Target, a BON domain protein from Planctomycetota: MFGNQVSDKDLQRKVDRTMERTGVNSQAKVKARVVNGTVELSGALQYENQRRPILKVIRSIQGVQRVNDLMACPPKPKRTDA

Starting antibody Fv: VH: QVQLQESGPGLVKPSETLSLTCTVSGFSISFGSWHWVRQAPGKGLEWLGVIWSEGDTYYNTPFTSRLTISVDTSKNQFSLKLSSVTAADTAVYYCARQYDSYFDHWGQGTLVTVSS VL: EIVLTQSPDFQSVTPKEKVTITCRASQSVGSRLHWYQQKPDQSPKLLIKHATTLASGIPSRFSGSGSGTDFTLTINSLEAEDAATYYCQQTNYFPFTFGQGTKLEIK

Here is the predicted structure of the unmutated complex.
């Protein structure tokens, strides 16, 4: 691995703190895992419009080399069900 | 060199469990998410489900009661079990790796025939 | 679930002609629509990712366009080795779904 030498453990901590601070992990059931400078995002978005802000936040973290977006949005619930 | 290879019995009796394993070589199953897709003879592709490397799964709706996908990181493998099979489950079964949102690697496929 | 409807189901085409295959989604999938090529007795192969981006090693005669619900795969000058079945796939919503396929034959 060439380039940035931030350890995956250190980067994982940065990612976890950022997701907690920005509320990403409470807005959607999304998890992040760092391997070799890549942030792997998995889980379910509640709404598709959450994807872009989440990606922007994660990509802005110093040391993140790549983001592998494995998130998907479940089928929308039917409207107006009580 | 990244390769996925399906393995398992090619013939399964009705009402029994279809069981397949996908062996991954050339990279660690700790990355990405891992999918099963099938194709009945002469028909199109049908997505079955996904497993993330941490073990979480999501299954296509018709299969939620019959399908189990599992991962064995020590063997760099993930597996499929489909219970209570019928002739309608006869298909070529593919494993695939997701990168980003697309499938960048596929296994060669294995035909499973459900027949008495 | 998102239904992807391809058109046509089948087409017999003369070499060097332009071929257009469409994929219509029952609701918007943004740009998370991918195209695969499957030759007889082979596994699918990634052709176009994110509606418009050629996968590595794919000839430039292939192109993709569209977003949202309407997508097009174009083969600008058909070659004999392009005889195959083509599938679109959406990966924006679970379950992931494929179009029913478009089979191209060479005259």
């Amino acid at each position: 691995m060439f380039g940035n030498q931030v350890s995956d453990k250190d980067l994982q901590r940065k990612v976890d703190r950022t997701m907690e601070r920005t509320g990403v992990n409470s807005q959607a059931k999304v998890k992040a895992r760092v391997v070799n400078g890549t942030v792997e995002l998995s889980g379910a978005l509640q709404y598709e419009n959450q994807r872009r802000p989440i990606l922007k936040v994660i990509r802005s973290i110093q040391g993140v080399q790549r983001v592998n977006d494995l998130m998907a949005c479940p089928p929308k619930p039917k409207r107006t069900d009580a | 060199q990244v390769q996925l290879q399906e393995s398992g019995p090619g013939l399964v009796k009705p009402s029994e469990t279809l069981s397949l394993t996908c062996t991954v070589s050339g990279f660690s199953i700790s990355f990405g998410s891992w999918h099963w897709v099938r194709q009945a003879p002469g028909k199109g592709l049908e997505w079955l489900g996904v497993i993330w490397s941490e073990g979480d799964t999501y299954y296509n709706t018709p299969f939620t009661s019959r399908l189990t996908i599992s991962v064995d990181t020590s063997k760099n493998q993930f597996s499929l079990k489909l219970s209570s099979v019928t002739a309608a489950d006869t298909a070529v079964y593919y494993c695939a790796r997701q990168y980003d949102s697309y499938f960048d690697h596929w296994g060669q496929g294995t035909l499973v025939t459900v027949s008495s | 679930e998102i239904v992807l409807t391809q058109s046509p189901d089948f087409q017999s085409v003369t070499p060097k002609e332009k071929v257009t295959i469409t994929c219509r989604a029952s609701q918007s999938v943004g740009s998370r629509l991918h195209w695969y090529q499957q030759k007889p007795d082979q596994s699918p192969k990634l052709l176009i990712k994110h509606a418009t981006t050629l996968a590595s090693g794919i000839p430039s005669r292939f192109s993709g366009s569209g977003s949202g619900t309407d997508f097009t795969l174009t083969i600008n000058s058909l070659e004999a080795e392009d005889a195959a079945t083509y599938y679109c796939q959406q990966t924006n919503y679970f379950p992931f779904t494929f179009g029913q396929g478009t089979k191209l034959e060479i005259k």

The site is a stretch of target β-strands, a neighbouring helix and the loop from Leu70 to Lys76. Binder residues are marked HC (heavy chain) or LC (light chain), unmarked residues belong to the target, and numbering is sequential along each chain. The heavy chain hydrogen-bonds to Arg33, Glu40 and Asn68 and rests against Val35, Ser42 and Leu70. The light chain meets Arg51 in the helix, along with Asp69, Ala72 and Cys73. All structures, and all gains, losses and neutral effects, are computed rather than measured.

The first mutant combines HC Q98L and LC F94Y. HC Gln98, in CDR-H3, lies against Leu70, while LC Phe94, in CDR-L3, covers Ala72 and shares a backbone hydrogen bond with Cys73. The mutant is predicted to bind more weakly than the starting design. It yields no reliable complex, and the effects of the two mutations cannot be separated.

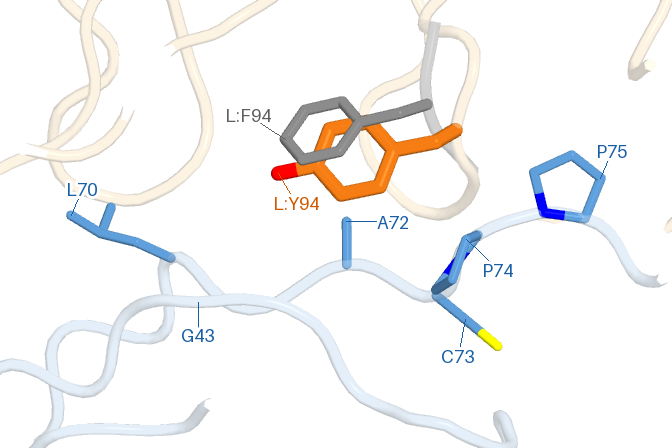
LC F94Y near Ala72, Cys73 and Pro74, with the old side chain in gray, the new one in orange and target residues in blue. In every panel, a dashed line is a polar contact in that particular model; the text goes by what most predictions agree on, which may be fewer bonds.

LC P95Y replaces a CDR-L3 proline that has no consistent contact with the target. Predicted affinity is essentially unchanged, and the starting design is kept. The tyrosine reaches Pro75, but this contact apparently brings little net benefit.

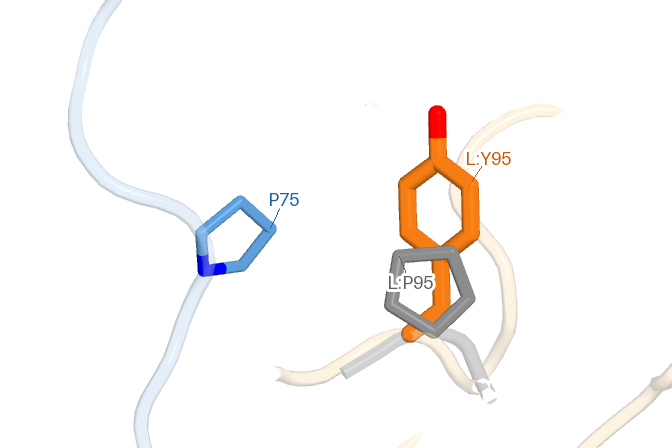
LC P95Y beside Pro75.

HC Y99S and LC F96N replace aromatic rings with small polar groups. HC Tyr99 leans on Asn68, and LC Phe96 only grazes Ala72. Predicted affinity is lower. No dependable pose emerges, so lost aromatic packing is only a plausible explanation.

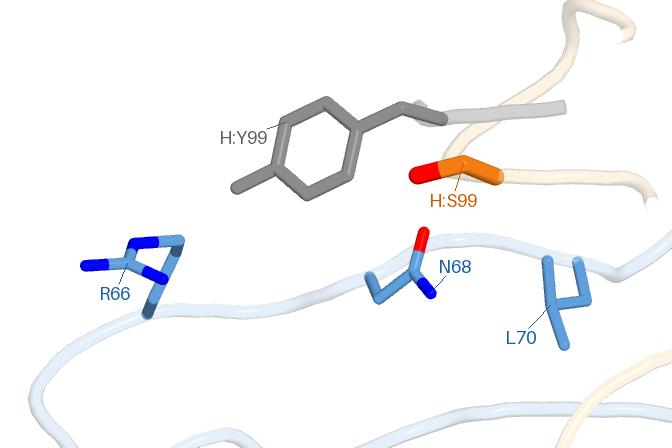
HC Y99S with Arg66, Asn68 and Leu70.

LC R32K alters a CDR-L1 arginine that forms a salt bridge with Asp69 and lies against Arg51 despite their like charges. This mutant is predicted to bind more weakly, and its placement is uncertain. Since lysine keeps the charge, the site may depend on arginine's flat guanidinium group, which can both stack and donate several hydrogen bonds.

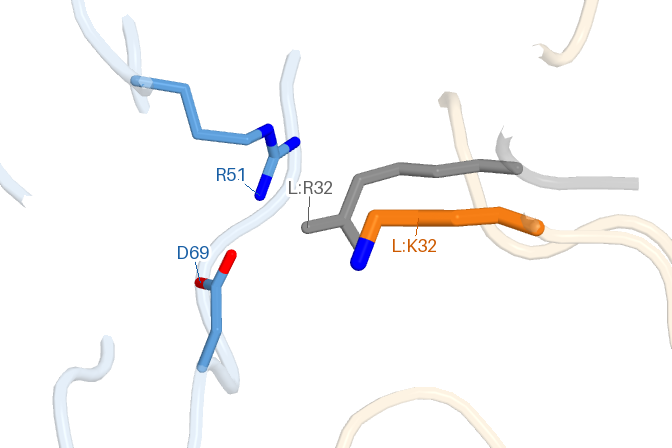
LC R32K with Arg51 and Asp69.

HC W52F and HC E54R both fall in CDR-H2, where HC Trp52 rests on Ser42 and HC Glu54 brushes Arg33 and Ser42. The pair is predicted to bind more tightly and becomes the best design so far. HC Phe52 contacts Ser42 and Gly43, while HC Arg54 lies along Lys31 and hydrogen-bonds to the Ala32 backbone, though close to the positive Arg33. LC Phe96 settles onto Ala72, and HC Ser30 loses its backbone hydrogen bond to Arg33. The smaller ring may fit better, but this mutant alone cannot assign the credit.

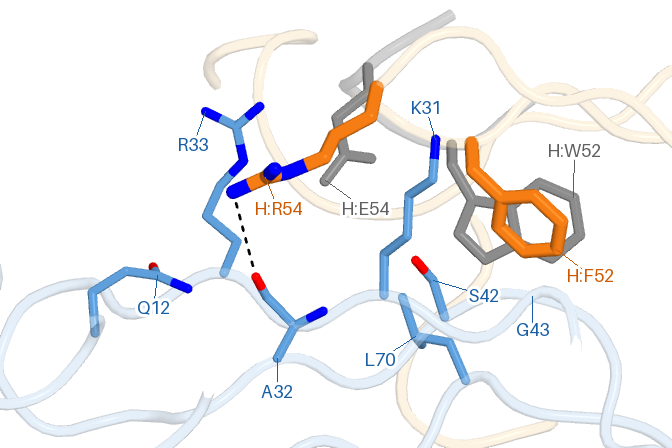
HC W52F and HC E54R with Lys31, Ala32, Arg33, Ser42 and Gly43.

On this background, HC Y58L is paired with LC F94M. HC Tyr58 contacts Ala44 and Pro74, and LC Phe94 holds Ala72 and the Cys73 backbone. Predicted affinity is far lower, and the complex cannot be modelled with confidence. Aliphatic side chains may cover these small loop residues less well than rings do, although either mutation could be responsible.

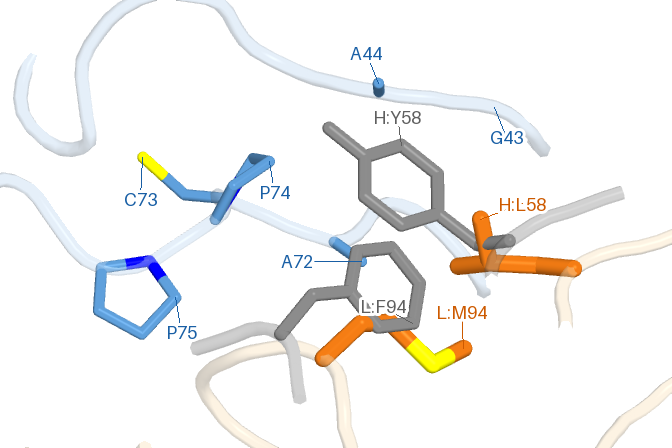
HC Y58L and LC F94M with Ala44, Ala72, Cys73 and Pro74.

HC R54E restores the original glutamate, removing the arginine that touches Lys31 and Ala32 and sits near Arg33. The mutant is predicted to bind more tightly and is carried forward. HC Glu54 lies against Lys31 and hydrogen-bonds to Ser42, and HC Ser30 regains its bond to Arg33, although HC Asp56 loses a salt bridge with Lys31. An acid probably suits this basic patch better. HC W52F is now the only difference from the start, which identifies it as the source of the earlier gain.

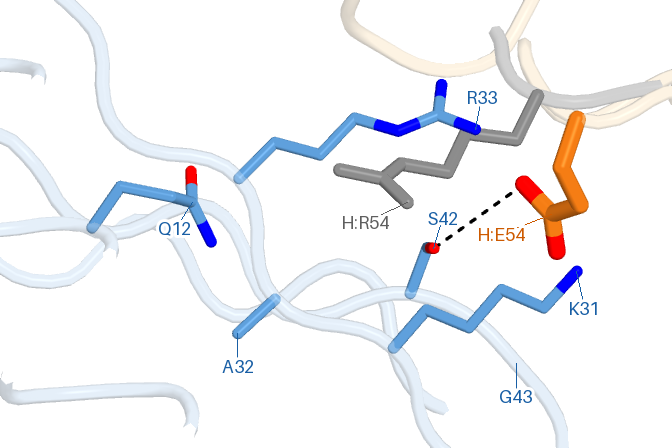
HC R54E with Lys31, Ala32, Arg33 and Ser42.

HC E54N neutralizes that glutamate beside Lys31 and Ser42, while LC Y93K replaces a ring resting on Cys73. Together they are predicted to bind far more weakly than the best design so far. No trustworthy pose is available to explain this, but the shift toward positive charge, the lost ring or both may contribute.

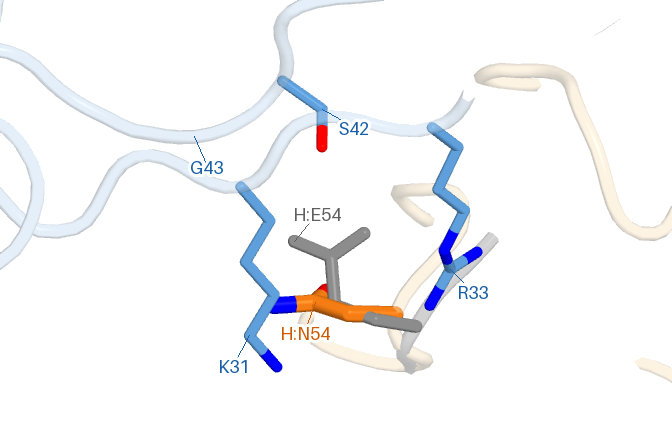
HC E54N, laid onto the earlier design's pose, with Lys31, Arg33 and Ser42.

LC F96Y adds a hydroxyl to the ring that sits on Ala72. Predicted affinity is lower. The tyrosine only skims Leu70 and Ala72, which suggests that a polar tip is poorly accommodated on this nonpolar surface.

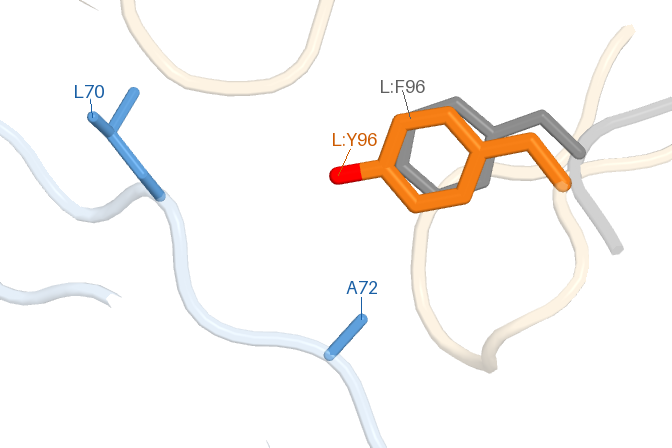
LC F96Y with Leu70 and Ala72.

HC E54D shortens the acidic side chain that touches Lys31 and bonds to Ser42. Predicted affinity stays about the same, so glutamate is retained. HC Asp54 lacks the Ser42 bond, but both it and HC Asp56 form salt bridges with Lys31. Charge seems to matter more here than length.

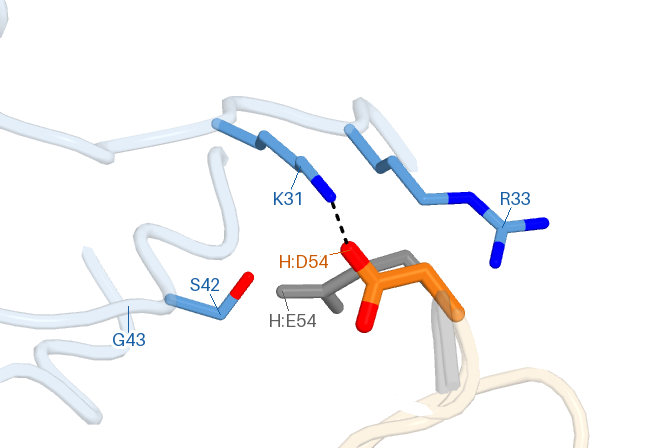
HC E54D with Lys31, Arg33 and Ser42.

LC Q27Y changes a CDR-L1 residue with no lasting target contact, and LC F94P changes the residue that engages Ala72 and Cys73. The mutant is predicted to bind more weakly. It adopts a different pose, with LC Pro94 against Pro75 and LC Tyr27 still unengaged. Proline has neither an aromatic ring nor a backbone NH, which may explain the loss of the Ala72 and Cys73 contacts, though its effect is not isolated.

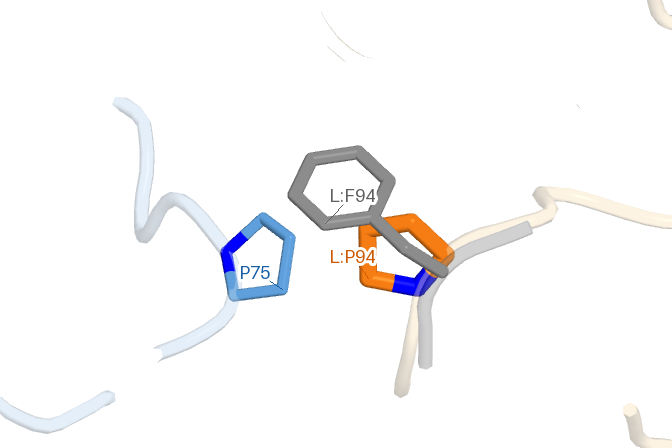
LC F94P beside Pro75, with the old binder laid onto the new pose.

HC S101G removes a CDR-H3 side chain at a position in faint contact with Asp69, and LC G30S adds one at a CDR-L1 position with no regular partner. Predicted affinity is far higher, making this the best design so far. HC Gly101 forms a backbone-to-backbone hydrogen bond with Asp69, and HC Asp100 also bonds to that backbone despite the like charges. LC Ser30 merely brushes Glu48. HC Asp56 regains its salt bridge with Lys31, while HC Phe52 leaves Gly43 and HC Glu54 leaves Lys31 and Ser42. Glycine may let CDR-H3 approach the strand more closely, but neither mutation is tested alone.

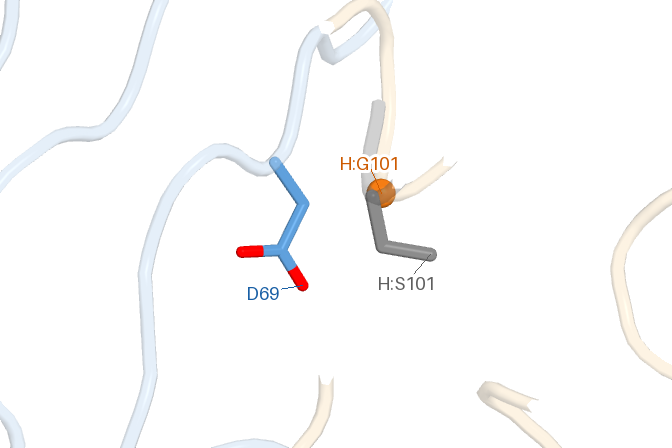
HC S101G beside Asp69.

LC R32W and LC N92Y put aromatic rings into a polar network. LC Arg32 lies on Arg51 and engages both the charge and the backbone of Asp69, while LC Asn92 hydrogen-bonds to Glu48, Arg51 and the Cys73 backbone. The mutant is predicted to bind more weakly. LC Trp32 lies against Arg51 and Asp69, LC Tyr92 against Glu48 and Arg51, and LC Tyr93 reaches Pro74 and Pro75. The Cys73 backbone bond survives, but the added packing apparently cannot replace the salt bridge and the other hydrogen bonds.

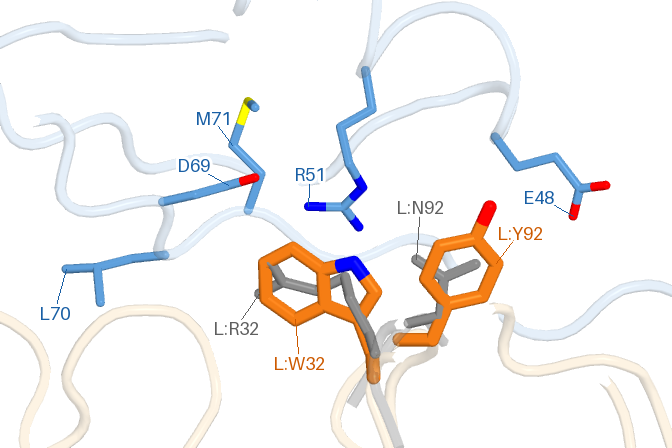
LC R32W and LC N92Y with Glu48, Arg51 and Asp69.

HC S33L enlarges a CDR-H1 residue that just reaches Leu70, and HC Y99M replaces the ring on Asn68. Predicted affinity is far lower, with no well-defined pose. Crowding near Leu70 or poorer coverage of Asn68 could be the cause, but there are no reliable contacts to distinguish them.

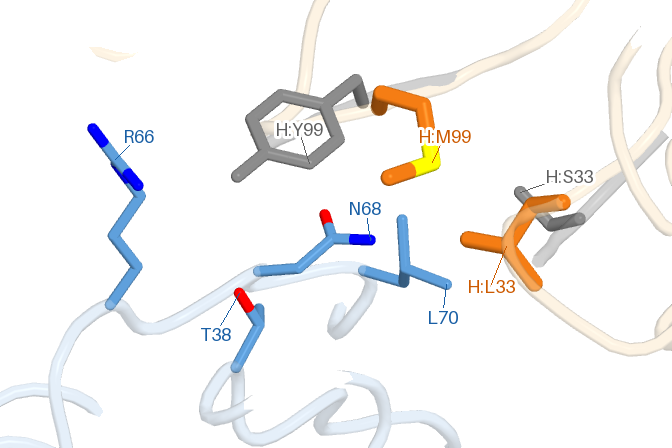
HC S33L and HC Y99M, laid onto the earlier design's pose, with Thr38, Arg66, Asn68 and Leu70.

LC F94L exchanges the phenylalanine at Ala72 and Cys73 for a branched hydrophobic residue. This mutant is predicted to bind more weakly. Leucine keeps both contacts and adds Pro74, while LC Tyr93 gains Glu48 and HC Tyr58 loses Ala44. The contacts do not clearly explain the decrease, though the phenyl ring may help to seat its neighbours.

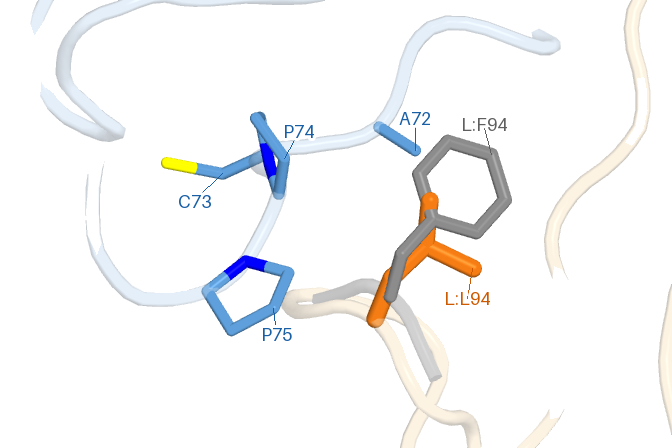
LC F94L with Ala72, Cys73, Pro74 and Pro75.

The best design overall carries HC W52F, HC S101G and LC G30S, and is predicted to bind far more tightly than the start: VH: QVQLQESGPGLVKPSETLSLTCTVSGFSISFGSWHWVRQAPGKGLEWLGVIFSEGDTYYNTPFTSRLTISVDTSKNQFSLKLSSVTAADTAVYYCARQYDGYFDHWGQGTLVTVSS VL: EIVLTQSPDFQSVTPKEKVTITCRASQSVSSRLHWYQQKPDQSPKLLIKHATTLASGIPSRFSGSGSGTDFTLTINSLEAEDAATYYCQQTNYFPFTFGQGTKLEIK

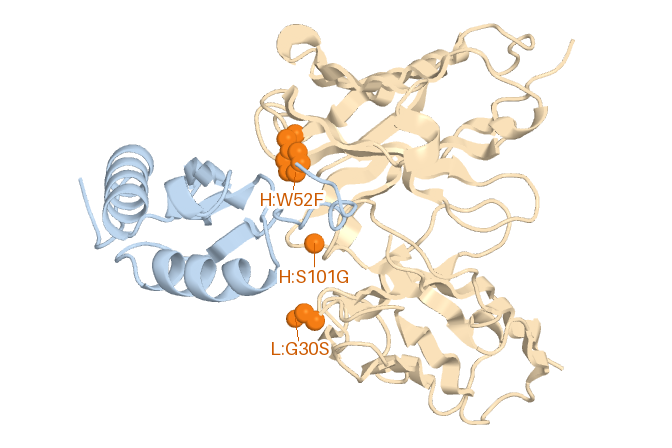
The final complex, with the target in pale blue, the binder in pale orange and side chains that differ from the start as orange spheres.

The predictions favor a binder that hydrogen-bonds to the target backbone at Asp69 and Cys73. HC Asp100 and HC Gly101 engage Asp69, with the glycine tested only alongside LC Ser30, while LC Asn92 and LC Phe94 engage Cys73. Around Glu48, Arg51 and Asp69, they favor the polar pair LC Arg32 and LC Asn92. The basic patch at Lys31 and Arg33 suits either acid at HC 54, supported by HC Asp56. Phenylalanine is preferred at HC 52, against Ser42 and Leu70, and at LC 94 and LC 96, against Ala72. HC residues 30 to 32 and HC Ser53 hold the strands at Arg33, Val35 and Glu40 but are untested.

The predictions argue against arginine at HC 54, lysine at LC 32, leucine at LC 94, tyrosine at LC 96, and bulky rings at LC 32 and LC 92 together. They also support keeping HC Tyr58, HC Gln98, HC Tyr99, LC Tyr93 and a small residue at HC 33, although that evidence comes only from paired mutations.